The starting design is a 78-residue helical minibinder aimed at 8-oxo-dGTP diphosphatase from Actinomyces naeslundii. It meets the target with helices 2 and 3 and the loop between them. Nothing here is measured: structures and outcomes alike are computed predictions.

Target sequence: MSGSDAVSASRLVVAAAVLDRLERPTTLLCAARSYPPEHAGQFELPGGKVEPAERPEQALARELDEEIGMSARLGPELIPPRGLAVPVPLEGGPGDDAPAWPAMHGFRMRVWLAEPALLGDQGRVGADHLSLEWVSLDPPDRLRRLPWLEADLPIIDALVTALGR

Starting design: SKEEELKKLKKMLKEEFKIQKPILLAHGFSEEQIEKVGQENFNEIVAIFEDPKFKGFTLEELVEIFRAYFQEWIEANQ

In silico complex, binder last:
């Protein structure tokens, strides 16, 4: 119908739960947003939109490099539980082949666990964030109390559960 | 500038809504429903424009998403 259907149908973002290490992780990288004003100081998992013709993993690698200056090694994908999942679209872009979390603005978000390719790399604060904080997974109390974006709360809950914390 | 692009975007969205309004009327929606969804969709696109997680869209691409929102809303509310 419309020449815009490819952009609207794909509407996919990716994000990374960057752990200090995938094997027996102890901390999660939490990024406080710098803008827009209504979200400044709220926490998110770093990431961004998937570009046309880009695979989700490629987009995530690009976004981590651009936003926090980090090369990352991807671990398993954090799959949403069935009751929350947005199903795989019929006409998604390359690699858009798994259920996604609901995200803001009618977007879908896929999330991977990750670790820095160089262990100990803490990333750098770029223009998109006020701070990067490595927050303890054990106990997860402070992590749960961070002022997360509302859409990210179910993802954080699922992450903590998946890690047995 | 980002401010100038936002003003241009808002103008483009208002022009697109003028196109969408008779389409929505033809589907049987009331003026009240149309104004409400128009405002909601407008606010959503501005929010995308302002959000760093969603940066990199051209203004034309954002208008395309705006247009798609109305089609999706029609399908969900018929």
């Amino acid at each position: 119908m419309s020449g815009s259907d490819a952009v609207s149908a794909s509407r996919l973002v990716v994000a990374a739960a960057v752990l200090d290490r995938l094997e027996r992780p102890t901390t999660l990288l939490c990024a406080a947003r710098s803008y827009p004003p209504e979200h400044a100081g709220q926490f998110e998992l770093p990431g961004g939109k998937v570009e046309p013709a880009e695979r989700p993993e490629q987009a995530l690698a690009r976004e981590l490099d651009e936003e926090i200056g980090m090369s990352a090694r991807l671990g398993p994908e954090l799959i949403p539980p069935r009751g929350l999942a947005v199903p795989v679209p019929l006409e998604g872009g390359p690699g858009d082949d798994a259920p996604a979390w609901p995200a803001m603005h009618g977007f879908r978000m896929r999330v991977w666990l990750a670790e820095p390719a160089l262990l100990g790399d803490q990333g750098r604060v770029g223009a998109d964030h006020l701070s990067l904080e490595w927050v303890s997974l054990d106990p997860p109390d402070r992590l749960r109390r961070l002022p997360w974006l509302e859409a990210d709360l179910p993802i954080i809950d699922a992450l903590v559960t998946a890690l047995g914390r | 500038s980002k401010e100038e692009e936002l003003k241009k975007l808002k103008k483009m969205l208002k022009e697109e809504f003028k196109i969408q309004k008779p389409i929505l009327l033809a589907h049987g929606f009331s003026e009240e429903q149309i104004e409400k969804v128009g405002q909601e969709n407008f606010n959503e696109i501005v929010a995308i424009f302002e959000d760093p997680k969603f940066k990199g869209f051209t203004l034309e691409e954002l208008v395309e998403i705006f247009r798609a929102y109305f089609q999706e809303w029609i399908e969900a509310n018929q």

The binder's Ile48, Phe54 and Phe57 gather around a patch formed by the target's Val13, His105 and Phe107. Nearby, the binder's Asp51, Lys53 and Lys55 form salt bridges with the target's Arg33, Glu44 and Asp128, respectively. Each trial mutates the best design so far, called the incumbent, and is judged against it.

The first trial pairs I48R with D51I. Ile48 rests against the target's His105 and Phe107, while Asp51 pairs with its Arg33. For this variant, predicted affinity declines sharply, and no reliable bound pose emerges. Putting charge on an aromatic patch while removing a salt bridge could be costly at either site.

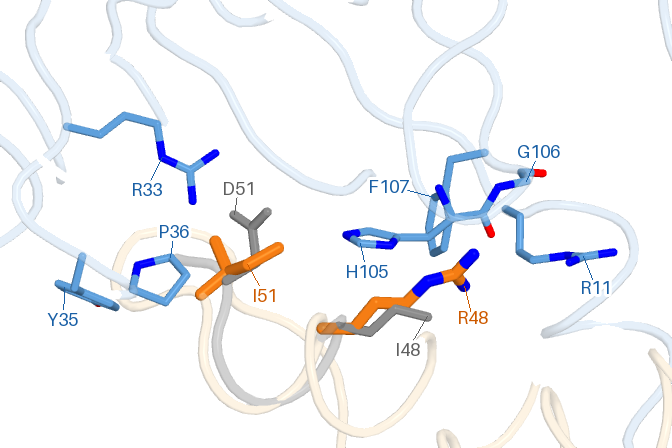
I48R and D51I are overlaid on the earlier pose near target Arg33, His105 and Phe107, with old side chains gray, new ones orange and target residues blue. Throughout, dashed lines are the polar contacts of just the one model drawn; the description keeps to bonds found in a majority of the models.

Next, I48V and D51L revisit those positions, joined by E64F at a glutamate touching the target's Ser4. When these are introduced, the modelled complex is far weaker. Its geometry is uncertain. Both trials so far remove Asp51, making the lost salt bridge a suspect, though neither isolates it.

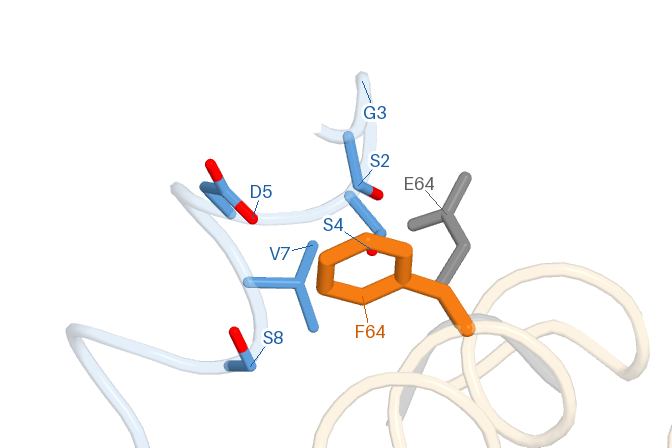
E64F is overlaid on the earlier pose near target Ser4, Val7 and Ser8.

K2G changes a helix 1 lysine with no lasting target contact, and E50D shortens a glutamate near the target's like-charged Glu38. If both are made, binding is likely to be comparable, so the incumbent stays. Asp50 only grazes the target's Tyr35 and Pro36, suggesting a peripheral position.

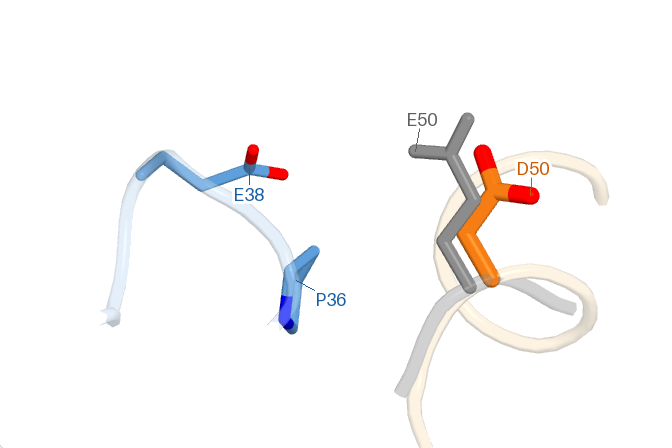
E50D is shown with target Pro36 and Glu38.

In the loop, P52R replaces a proline lying against the target's Tyr35 and Asp128, while F57Y adds a hydroxyl to the ring on its Lys49 and Phe107. In our computational screen, the pair is predicted to strengthen binding, and both are carried forward. Arg52 hydrogen-bonds to Tyr35 and forms a salt bridge with Asp128, while Tyr57 keeps the old packing. The arginine's polar contacts are a plausible cause, but neither mutation is tested alone.

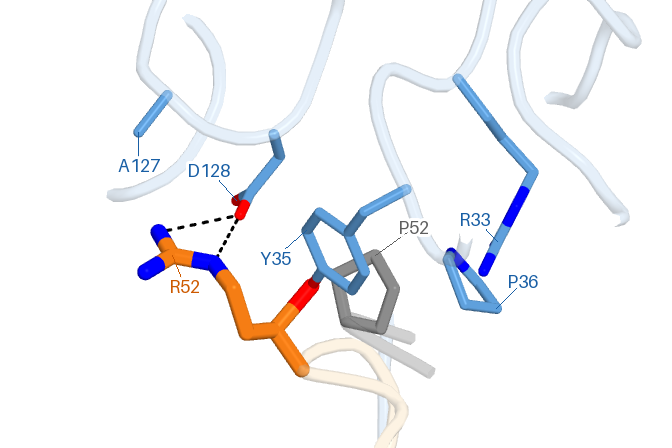
P52R is shown with target Arg33, Tyr35 and Asp128.

R52M, K53S and I65M replace that arginine, the lysine paired with the target's Glu44, and an isoleucine against its Arg11. According to the prediction, this variant binds far worse than the incumbent. The binder sits differently, with Met52 on target Met104 and Phe107, Ser53 brushing target Tyr35, and Met65 on target Val7. Losing two positive charges may release the loop from its acidic partners.

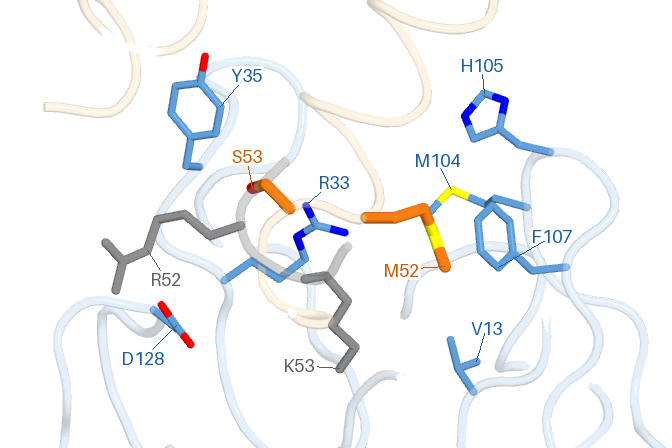
K53S and R52M are shown with target Tyr35, Met104 and Phe107.

K53R and I65V alter the same lysine and isoleucine, which face the target's Glu44 and Arg11. Predicted binding stays put, and the incumbent remains. Arg53 reaches the target's Asp152 as well as Glu44 and lies against its Met109, while Val65 still meets Arg11. Extra contacts alone evidently do not guarantee a gain.

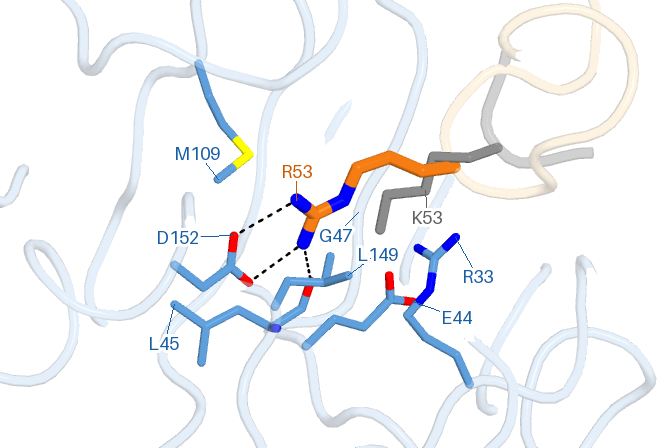
K53R is shown with target Glu44, Met109 and Asp152.

K55I replaces a lysine now skimming the target's Lys49 and Glu66, and Y57R replaces the ring against its Lys49 and Phe107. For this variant, computed affinity falls steeply. No dependable pose is found. Arginine at 57 would put positive charge beside Lys49 and give up aromatic packing, though K55I may contribute too.

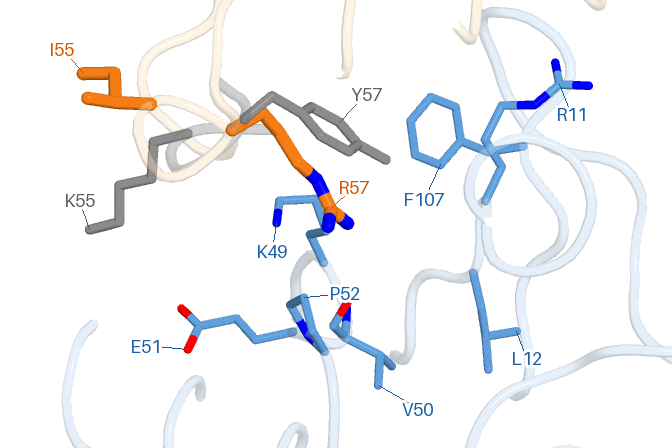
Y57R and K55I are overlaid on the earlier pose near target Lys49 and Phe107.

E50H alone changes a glutamate in glancing contact with the target's Tyr35. When it is introduced, the modelled complex is about as tight as before, and the mutation is set aside. His50 finds no consistent partner, which fits a position at the rim.

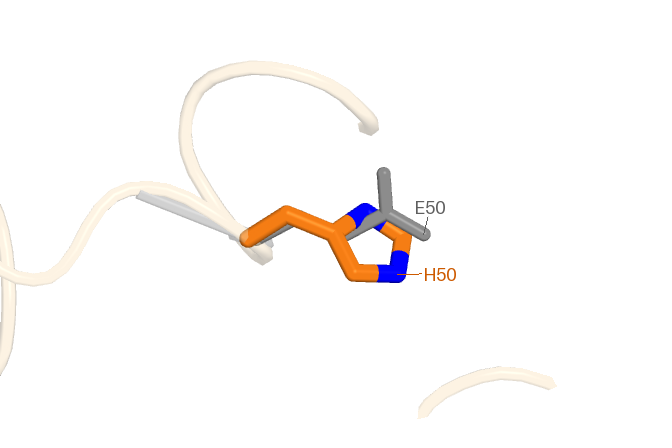
E50H is shown with no target residue close enough to draw.

The next trial combines E50H, K53R and I65V, at positions facing the target's Tyr35, Glu44 and Arg11. If all three are made, binding is likely to be better, and this variant becomes the incumbent. Arg53 again bridges the target's Glu44 and Asp152, Val65 keeps its packing, and His50 remains marginal. The binder's Arg52 now also settles against target Arg33 and Glu44. The contacts do not fully explain the gain, but mutations that look neutral apart can help together.

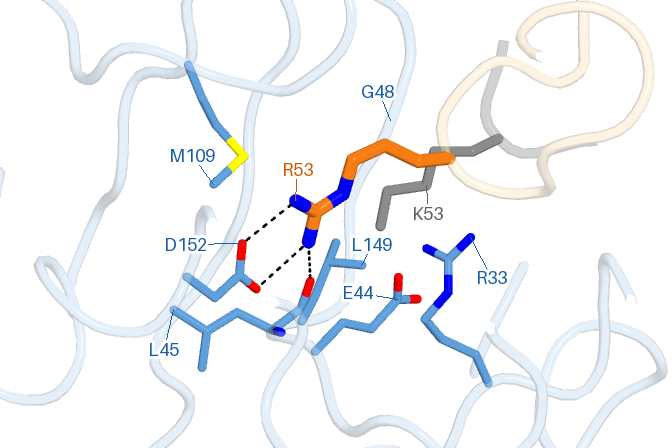
K53R is shown with target Glu44, Leu45, Met109 and Asp152.

F54L replaces the ring nestled among the target's Val13, Met104, His105 and Phe107. In our screen, it is predicted to weaken binding greatly. The binder can no longer be placed with confidence. Leucine is also hydrophobic, so this pocket probably needs the size and flat shape of phenylalanine.

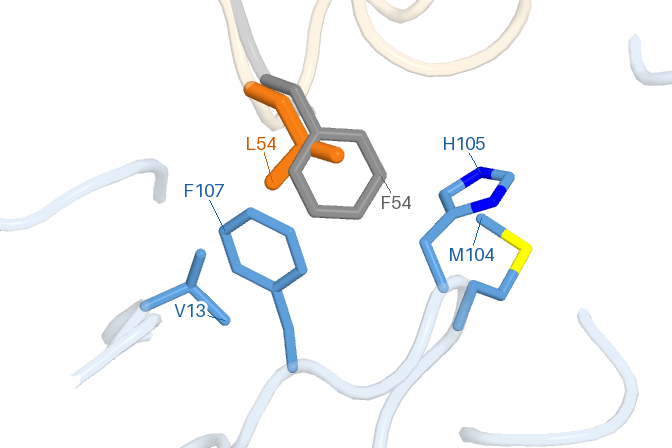
F54L is shown with target Val13, Met104, His105 and Phe107.

R53M, K55Y and Y69N come together. Arg53 bridges the target's Glu44 and Asp152, Lys55 pairs with its Asp128, and Tyr69 hydrogen-bonds to its His105 backbone. According to the prediction, the variant binds much worse than the incumbent. It has no trustworthy pose, perhaps because several polar anchors go at once.

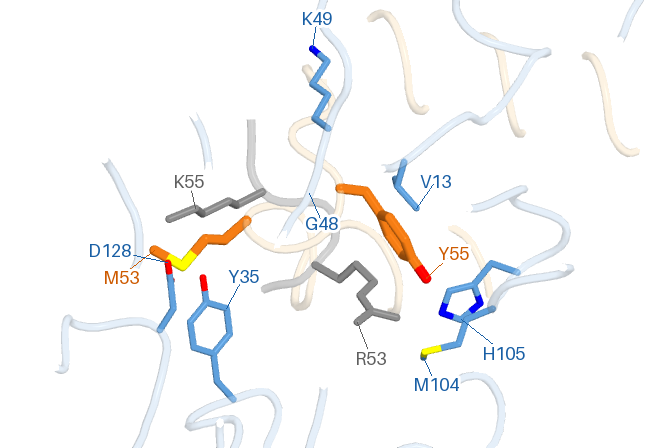
R53M and K55Y are overlaid on the earlier pose near target Tyr35, Lys49 and Asp128.

F54S and K55F change the ring beside the target's Phe107 and the lysine paired with its Asp128. What happens to predicted binding is that it drops a long way, leaving no convincing pose. As with F54L, losing the ring at 54 is a likely cause, and a phenylalanine next door apparently cannot substitute.

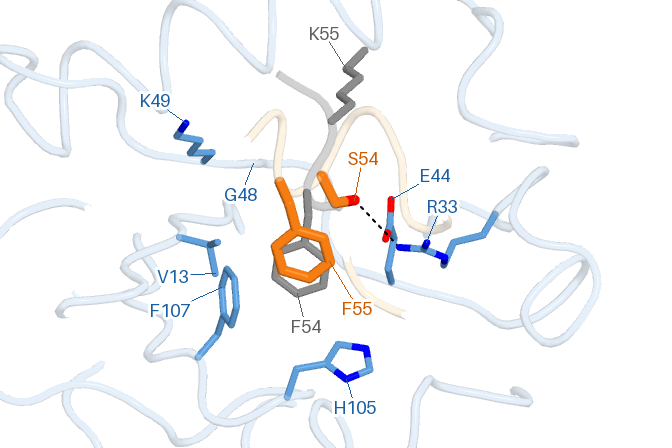
K55F and F54S are shown with target Val13, Lys49, His105 and Phe107.

I48Y puts an aromatic ring where isoleucine meets the target's His105 and Phe107. For this variant, expected affinity declines severely, and the binder's placement is unresolved. Tyrosine may be too bulky here. Since the smaller valine also appeared in a poor variant, albeit with other mutations, isoleucine's particular shape may matter.

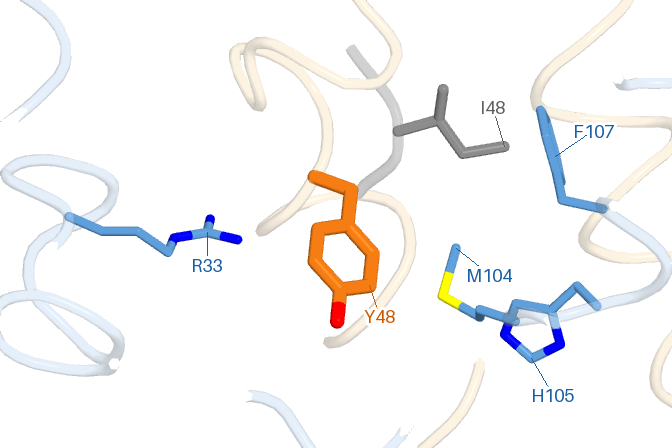
I48Y is shown with target Met104, His105 and Phe107.

L59P changes a leucine near the start of helix 3 that makes no sustained target contact. When it is introduced, the modelled complex is tighter, and the mutation is kept. Pro59 also stays clear of the target, so direct contacts do not explain the result. Proline often suits a helix's first turn and might steady the adjoining loop.

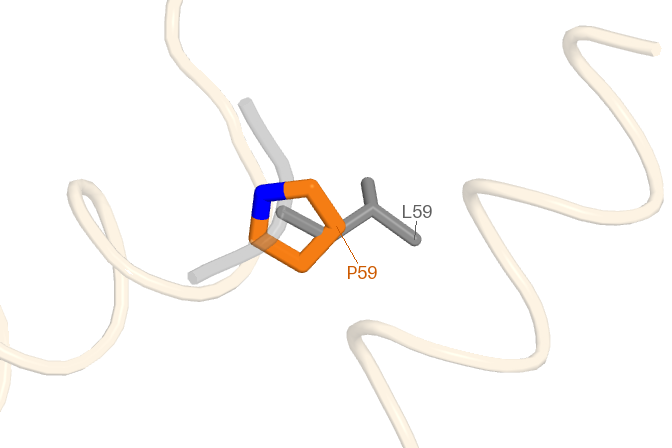
L59P is shown with no target residue near enough to draw.

R52P and R53M remove both loop arginines. Arg52 now pairs with the target's Glu44 and Glu67, and Arg53 with its Glu44 and Asp152. If both mutations are made, binding is likely to be poorer. Pro52 rests on target Arg33, Tyr35 and Asp128, and Met53 on target Val13, Gly47 and Gly48. This packing seems not to repay the lost salt bridges.

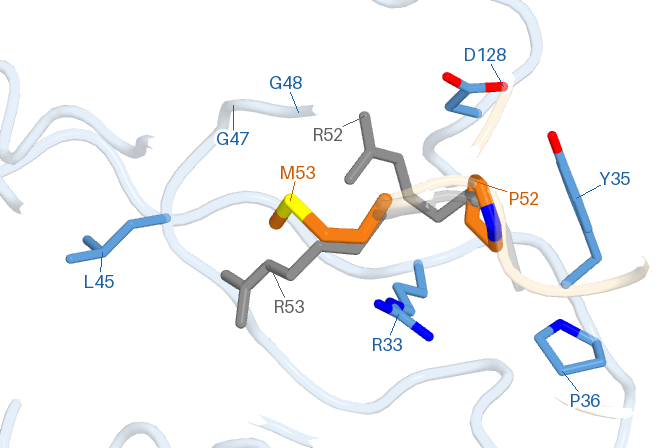
R53M and R52P are shown with target Arg33, Tyr35, Gly47 and Asp128.

E61M replaces a helix 3 glutamate that forms a salt bridge with the target's Lys49 and a backbone hydrogen bond with its Ser8. In our screen, it is predicted to weaken binding substantially. Met61 scarcely reaches Ser8, and the binder's Gly56 and Tyr57 lose their hydrogen bonds to target Lys49 and Leu12. The glutamate may hold Lys49 in place for the neighbouring loop.

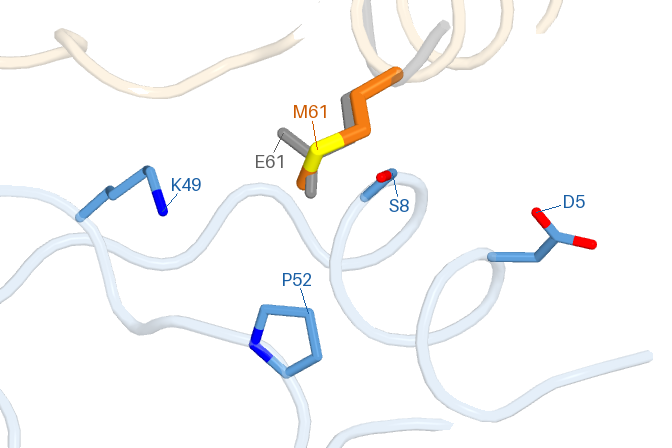
E61M is shown with target Ser8 and Lys49.

H50N, R53F and Y57F change the histidine grazing the target's Tyr35 and Pro36, the arginine bridging its Glu44 and Asp152, and the tyrosine bonded to its Leu12 backbone. According to the prediction, this variant binds about as well as the incumbent, which stays. Asn50 remains marginal, Phe57 keeps the ring packing, and Phe53 lies against target Val13, Gly47, Gly48 and Met109. That packing, with a salt bridge gained between Arg52 and target Asp128, may offset the lost polar contacts.

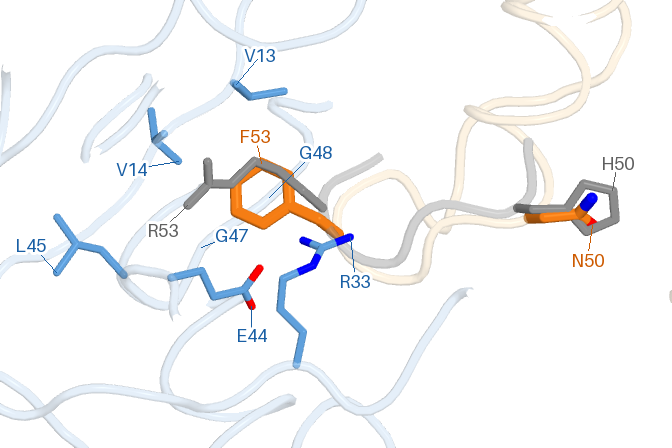
R53F and H50N are shown with target Val13, Glu44, Gly47 and Gly48.

The best design overall carries E50H, P52R, K53R, F57Y, L59P and I65V. It has a confidently modelled interface and is predicted to bind far better than the start.

Final design: SKEEELKKLKKMLKEEFKIQKPILLAHGFSEEQIEKVGQENFNEIVAIFHDRRFKGYTPEELVEVFRAYFQEWIEANQ

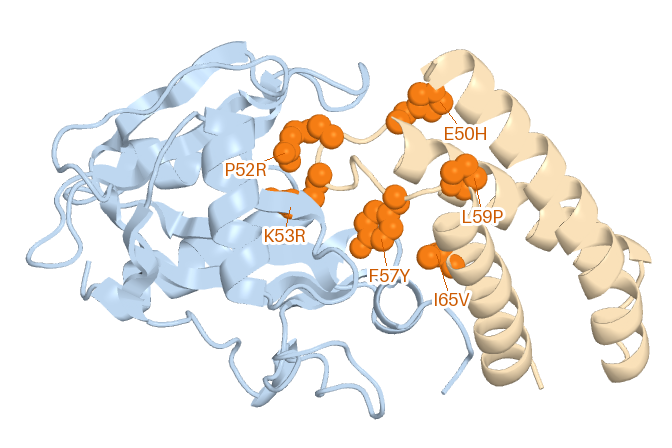
The final complex is shown with the target pale blue, the binder pale orange and side chains that differ from the start as orange spheres.

Against this target, the predictions favor a closely fitted hydrophobic centre: Phe54 in the pocket of target Val13, Met104, His105 and Phe107, flanked by Ile48 and an aromatic ring at binder position 57. Around it they favor complementary charges, with Glu61 facing target Lys49 and Arg52 facing target Glu44 and Glu67. Binder position 53 suits arginine, although phenylalanine is tolerated in one combination that retains Arg52. The binder's Asp51, Lys55 and Tyr69 look worth keeping, though they are only changed alongside other residues. Proline is favored at position 59, and position 50 accepts several polar side chains. The predictions argue against shrinking Phe54, enlarging Ile48, making Glu61 hydrophobic, or stripping positive charge from positions 52 and 53 together.